# Substitutions in a nanobody against a phage protein

The starting design is a 116-residue nanobody that sits against a largely helical patch on a phage protein from Betaproteobacteria.

Target: MSSYYVVSVNHTHRRHKYITFWRPDDRGYCWALSNAGKYAEANIRAHLGYYNSGCSSIAVRCQIVDPLGVAPIPGHHDFDAGPVVENTRANWKVLLANMVTQPQYKPHPLFKGARRAEWEMA

Starting nanobody: EVQLVESGGGLVQAGGSLRLFCAASGFTLSNAVLAWLRQAPGKRREWVALILGDGDTYYADSVKDRFTISRDNAKNTVSLQMNSLKPEDTAIYFCARTDENGRYLWGQGTQVTVSS

Predicted structure:
């Protein structure tokens, strides 16, 4: 049975070092994958406009996201503390290519080097 | 008991090539999601290549067009062909898999050293 992370597009800001994920049960946000909610596929697909809107959120299989995690700085953390996903073009490319389905609204993630969206200029 | 074992590392001149191998025991690599990651001295481990269960591949910008990840289901291995090597590619290279139970499987790593 496949589990999904829900990635917050709108709460990942250009200068954030890490991509933001939803906590379990829609109860907030986190960076560490160990704190992120793992959502059942049936629940994701029953509520695609919420979990995979494109503009606010995208849903991606845990097996795809987990390899993107980076270990903490050597000597500061162990692997049981859970990894983070860096806010980079390469990581977003993987996430956007592996959304559960095409969302209604095109995602415009923010990371260093991303083109500014028109709404960022207001 | 499940294991990933990396091999193929070594010393190579800049501009040269190496091929790394990751052998799986205790499970099959077919349809698995696998990554190659690397860790240079004093830096955090970073992913460099990813192969999905359907065979789609992804690469970090720093290695795109120089590295190729591939899977050999008959040998139960994943490999990383590294061409046009640069001193910046010097690192310990790790093979990794996340199983459906959320466990990370890591190898012990293989050292790649690129001399100028």
């Amino acid at each position: 049975m496949s589990s999904y992370y829900v990635v917050s597009v709108n709460h990942t800001h250009r200068r954030h070092k890490y991509i933001t994920f939803w906590r379990p049960d829609d109860r907030g946000y986190c960076w560490a994958l160990s704190n992120a909610g793992k959502y059942a596929e049936a629940n994701i697909r029953a509520h695609l406009g919420y979990y995979n809107s494109g503009c606010s959120s995208i849903a991606v299989r845990c097996q795809i996201v987990d390899p993107l995690g980076v270990a903490p700085i050597p000597g500061h953390h162990d692997f049981d503390a859970g990894p983070v996903v860096e806010n980079t073009r390469a990581n977003w490319k993987v996430l956007l290519a592996n959304m559960v389905t095409q969302p209604q609204y095109k995602p415009h993630p923010l990371f260093k080097g991303a083109r500014r969206a028109e709404w960022e200029m207001a | 008991e499940v294991q990933l074992v990396e091999s193929g590392g070594g010393l190579v001149q800049a501009g040269g090539s190496l091929r790394l191998f990751c052998a799986a025991s205790g499970f099959t690599l077919s349809n698995a999601v696998l990554a190659w990651l690397r860790q240079a001295p004093g830096k955090r481990r970073e992913w460099v290549a990813l192969i999905l269960g359907d065979g789609d591949t992804y690469y970090a910008d720093s290695v795109k067009d120089r590295f190729t990840i591939s899977r050999d289901n008959a040998k139960n291995t994943v490999s990383l062909q590294m061409n046009s090597l640069k001193p910046e590619d010097t690192a310990i290279y790790f093979c990794a898999r996340t199983d459906e139970n959320g466990r990370y499987l890591w190898g012990q790593g293989t050292q790649v050293t690129v001399s100028s």

Numbering runs sequentially along each chain, without an antibody scheme. The binder's Val33, Leu52 and Leu50 rest on target Gln63, Ile64 and Pro67, while its Tyr104 reaches Asp66. Framework Trp47 and CDR2 Tyr58 meet a second target helix around Val94, and framework Arg44 forms a salt bridge with target Glu86. All structures and outcomes here are computed predictions, not measurements.

## Y58R and Y59D

Predicted affinity following Y58R and Y59D decreases relative to the starting design. Tyr58 lies against target Val94 and Ala97 and hydrogen-bonds to Asn98, while Tyr59 grazes Ala90. The mutant cannot be placed reliably, perhaps because charges suit this mostly nonpolar surface poorly.

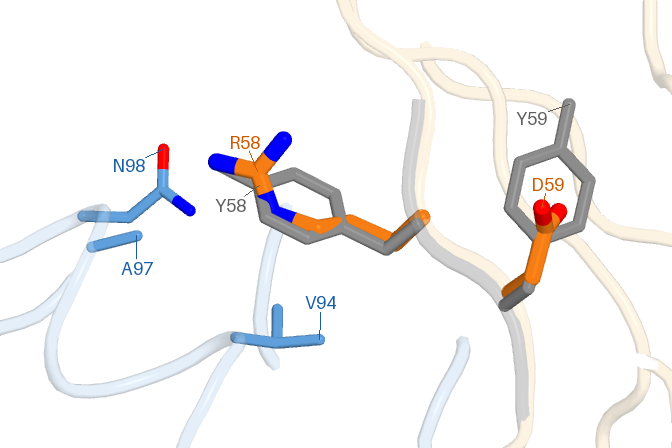
Y58R and Y59D on the earlier pose near Val94, Ala97 and Asn98, with old side chains gray, new ones orange and target residues blue. Throughout, dashed lines are the polar contacts of just the one model drawn; the discussion ignores those that don't recur across predictions.

## L34M and D54N

Probably, L34M and D54N leave the binder holding the target much more tightly. Neither position makes a lasting target contact before or after, so the contacts offer no explanation. This mutant becomes the working design.

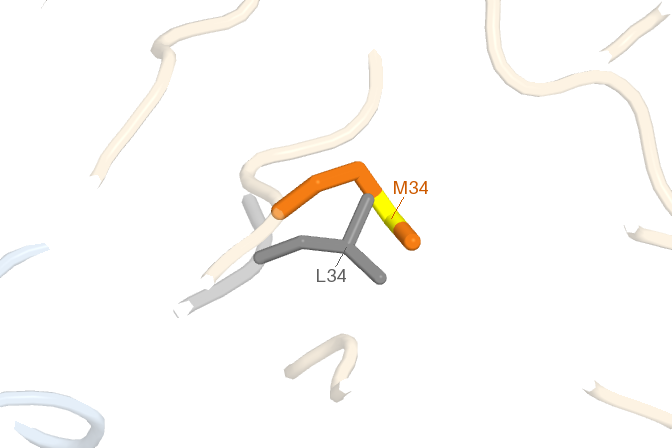
L34M, with no target residue close enough to draw.

## L29V, Y58F and Y104A

L29V, Y58F and Y104A bring a predicted affinity gain. Phe58 gives up the hydrogen bond to target Asn98 but keeps Val94 and Ala97 and adds Lys93. Ala104 abandons the tyrosine's packing on target Asp66 and Pro67, and position 29 stays clear of the target. Those lost contacts seem dispensable, though no single substitution can be credited. All three carry forward.

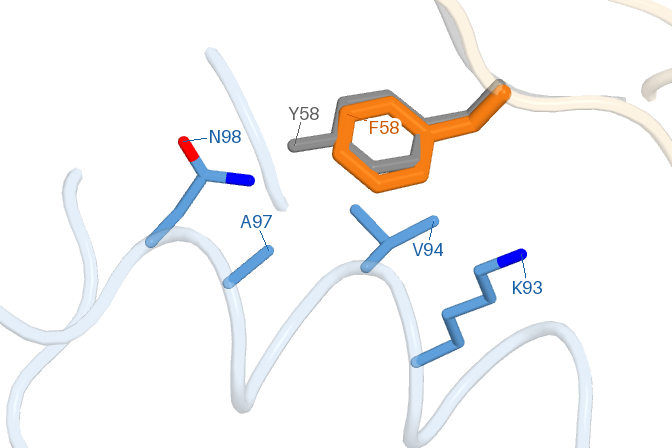
Y58F beside target Lys93, Val94, Ala97 and Asn98.

## L52F, Y59F and D99N

Expected affinity after L52F, Y59F and D99N is sharply reduced. Leu52 normally rests on target Ile64, while Tyr59 and Asp99 only brush Ala90 and Gln63. No dependable pose emerges, so crowding by the larger Phe52 is only a guess.

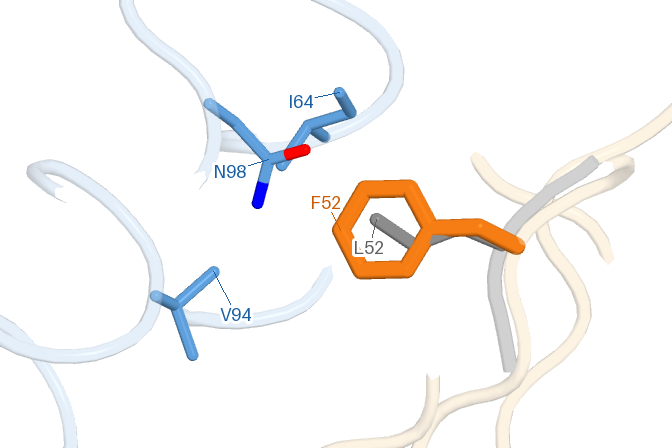
L52F on the earlier pose, near target Ile64, Val94 and Asn98.

## D99V, E100Y and G102D

Modelled affinity following D99V, E100Y and G102D falls far below the working design's. Glu100 ordinarily packs against target Met1 and hydrogen-bonds to its backbone, with Asp99 and Gly102 skimming Gln63 and Asp66. The mutant's placement is uncertain, and these CDR3 changes may disturb both that bond and the loop's shape.

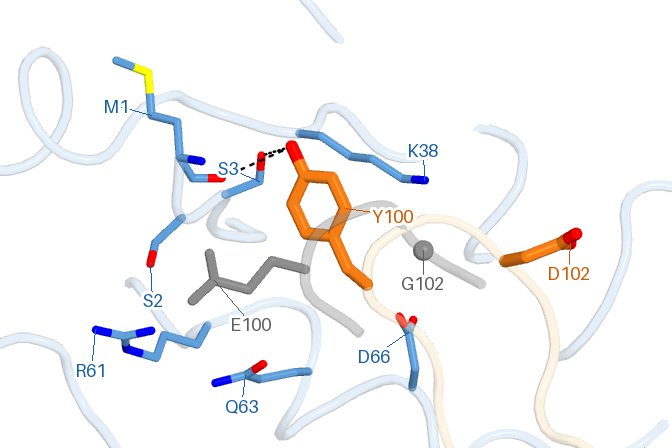
E100Y and G102D near target Met1, Lys38, Gln63 and Asp66.

## D99R and G102I

D99R and G102I probably leave the binder much more loosely bound. Arg99 only grazes target Gln63 and Asp66, and Ile102, like the glycine, only grazes Asp66. Elsewhere, Phe58 loses target Lys93. The added bulk earns little and may strain the loop.

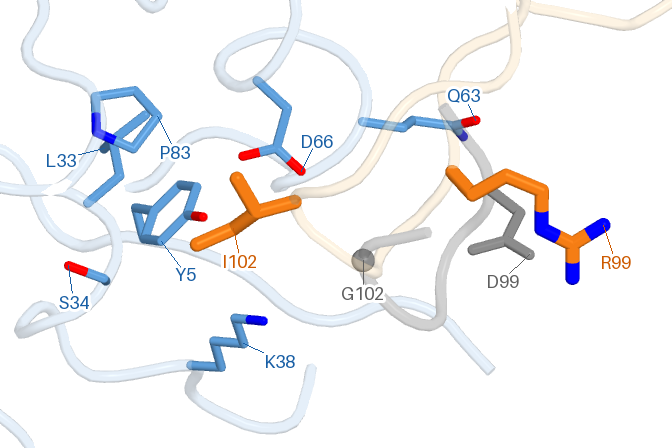
G102I and D99R near target Lys38, Gln63 and Asp66.

## L52V and F58W

L52V with F58W gives a large predicted affinity loss, and no trustworthy pose. Valine may fall short of target Ile64, which the leucine reaches, while tryptophan may be too broad for the phenylalanine's place against Lys93, Val94 and Ala97.

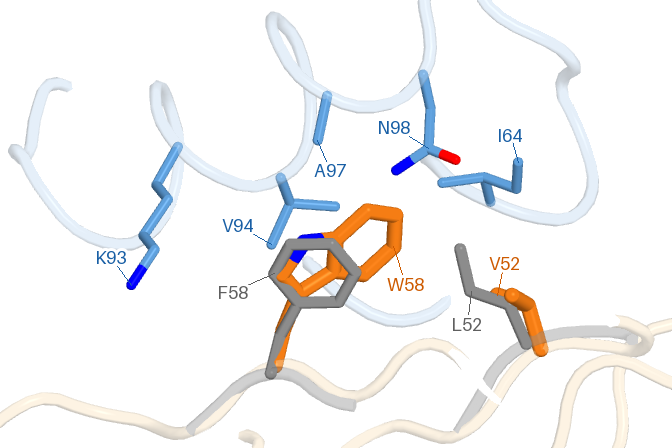
F58W and L52V on the earlier pose, near target Ile64, Lys93, Val94 and Ala97.

## G102D and A104Y

Computed affinity after G102D and A104Y is greatly reduced. Asp102 gains a salt bridge to target Lys38 but sits near the like charge of Asp66. The restored Tyr104 packs on target Pro67, while Phe58 loses Lys93. Repulsion or the loss of glycine's flexibility may outweigh the new contacts.

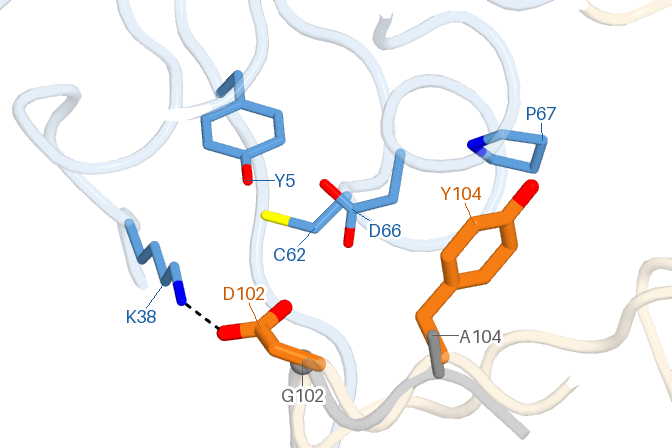
G102D and A104Y near target Lys38, Asp66 and Pro67.

## V33Q and E100Y

Predicted affinity following V33Q and E100Y decreases steeply. The pair replaces the compact valine on target Gln63 and the glutamate bonded to the Met1 backbone. Either could matter, but the pose is too uncertain to tell.

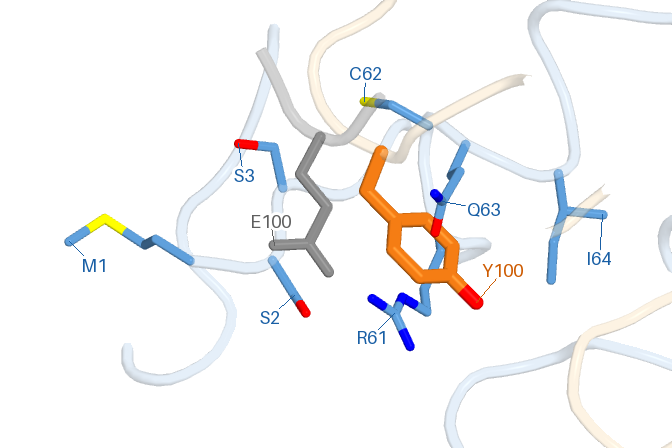
E100Y on the earlier pose, near target Met1, Ser2 and Gln63.

## F58Q and D99H

Probably, F58Q and D99H leave the binder attached far less tightly. Glutamine removes the ring covering target Val94 and Ala97, and histidine replaces the aspartate beside Gln63. Lost nonpolar packing is a plausible cause, though no reliable pose is available to show it.

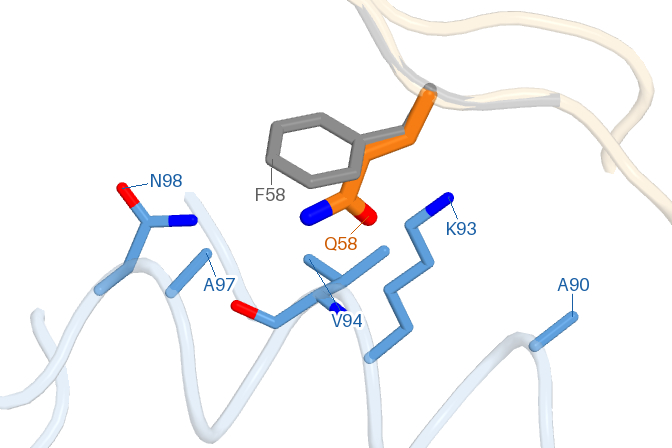
F58Q on the earlier pose, near target Lys93, Val94 and Ala97.

## L50Y and F58L

L50Y with F58L yields a large loss of predicted affinity. Tyr50 keeps the leucine's contact with target Pro67, adds Ile64, Leu68 and Val94, and hydrogen-bonds to the Ile64 backbone. Leu58 meets the same target residues as the phenylalanine. The contacts do not explain the loss, a reminder that touching more need not mean fitting better.

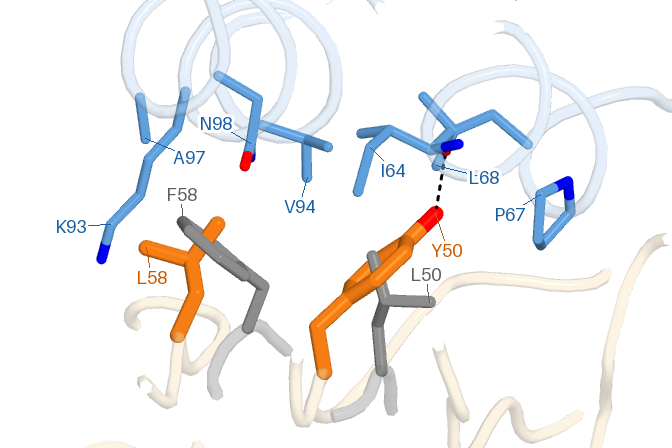
L50Y and F58L among target Ile64, Pro67, Leu68, Val94 and Ala97.

## V33I, N101S and G102D

Expected affinity after V33I, N101S and G102D is reduced. Ile33 extends the valine's packing from target Gln63 to Ile64, and Ser101 loses a faint contact with Lys38. Asp102 again pairs with target Lys38 while lying close to Asp66, which may cancel the benefit.

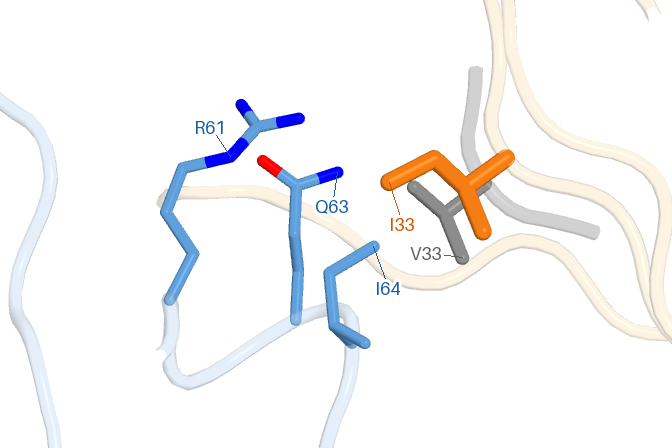
V33I beside target Arg61, Gln63 and Ile64.

## Y59A, T98V and D99N

Modelled affinity following Y59A, T98V and D99N decreases. Ala59 still brushes target Ala90. Positions 98 and 99, previously in light contact, now hydrogen-bond through their backbones to target Gln63, and Val98 packs on Gln63 and Pro67. The binder's Asp61 also engages target Ala90. These additions leave the decline unexplained.

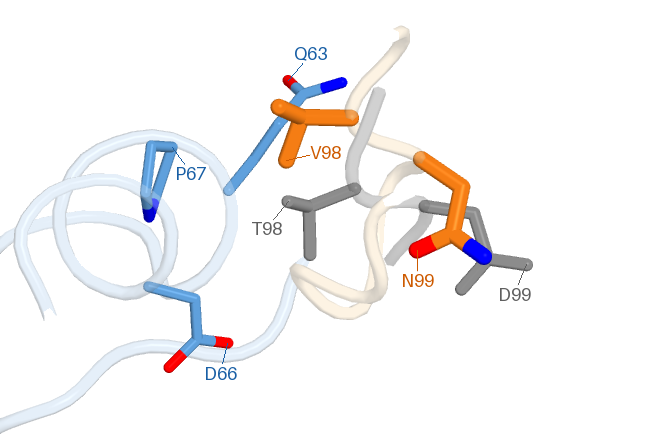
T98V and D99N near target Gln63, Asp66 and Pro67.

## A35F and R103K

A35F and R103K probably leave the binder holding the target more tightly. Where alanine hardly reaches target Pro67, Phe35 packs against it, and aromatic rings generally sit well on proline. Position 103 has no lasting contact either way, so the ring is the likelier cause, though it is not tested alone. Both substitutions join the working design.

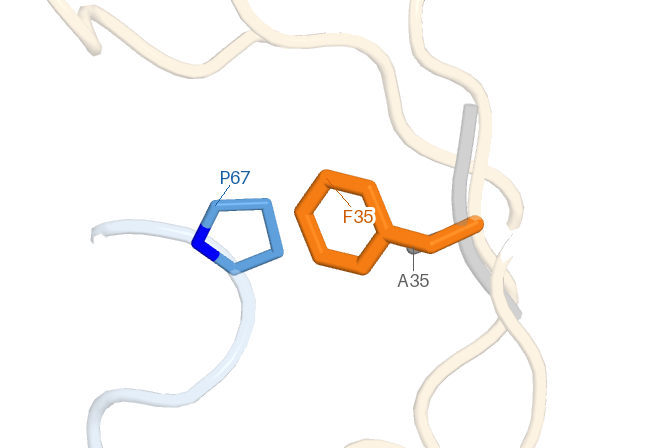
A35F beside target Pro67.

## D99H and G102F

D99H with G102F brings a heavy predicted affinity loss. In the working design, Asp99 skims target Gln63, and Gly102 skims Cys62, Gln63 and Asp66. The mutant has no dependable pose; the loop may lack room for two rings.

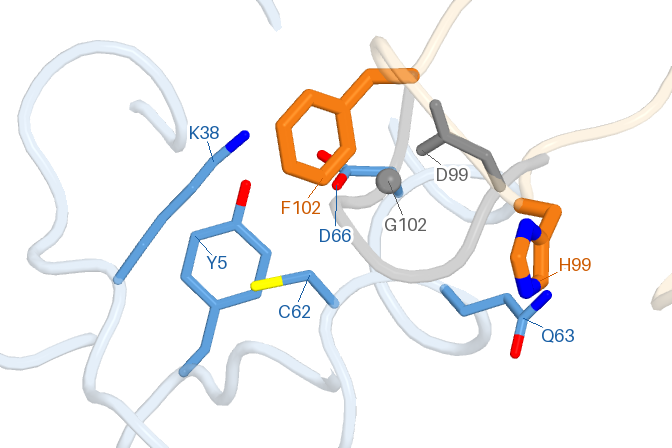
G102F and D99H on the earlier pose, near target Cys62, Gln63 and Asp66.

## F35K, T98S and E100S

Computed affinity after F35K, T98S and E100S is sharply reduced, and the pose becomes uncertain. Lysine puts a charge where Phe35 covers target Pro67. The serines replace Thr98, which now packs on target Gln63 and Pro67 and hydrogen-bonds to Gln63, and Glu100, which bonds to the Met1 backbone. Any of these could contribute.

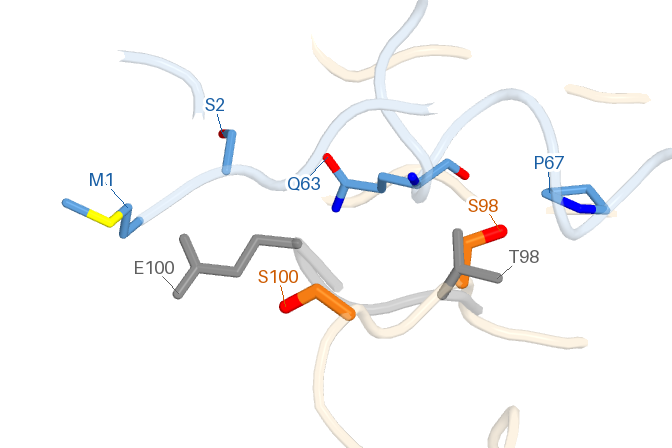
E100S and T98S on the earlier pose, near target Met1, Gln63 and Pro67.

## What this target wants from a binder

The best design carries L29V, L34M, A35F, D54N, Y58F, R103K and Y104A. Its interface is confidently modelled, and its predicted binding is far stronger than the starting design's.

Final nanobody: EVQLVESGGGLVQAGGSLRLFCAASGFTVSNAVMFWLRQAPGKRREWVALILGNGDTFYADSVKDRFTISRDNAKNTVSLQMNSLKPEDTAIYFCARTDENGKALWGQGTQVTVSS

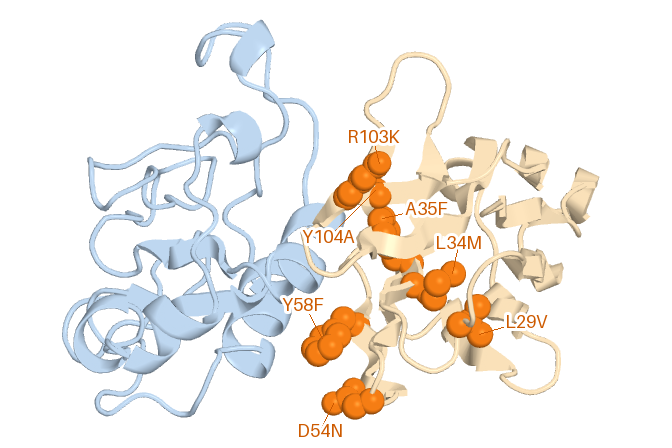
The final complex, target pale blue and binder pale orange, with side chains that differ from the start as orange spheres.

The predictions favor nonpolar side chains of the right size over the target's helices: Val33 on Gln63, Leu52 on Ile64, Phe35 and Leu50 on Pro67, and Phe58 on Val94 and Ala97. Two framework residues, never varied, complete this face. Trp47 covers target Leu68, Ala90 and Val94 and hydrogen-bonds to Asn91, while Arg44 lies on Val70 and Ala71 and pairs with Glu86.

In CDR3, they favor polar partners: Thr98 for target Gln63, Glu100 for the Met1 backbone, and Asn101 for Ser3 and Lys38. Met34 and Asn54 are worth keeping together, despite making no steady contact.

Since substitutions always come in groups, the cautions are provisional. The predictions argue against replacing the binder's Asp99, Glu100 or Gly102, resizing Leu50 or Leu52, putting charge at 35 or 58, and placing an acid beside target Asp66.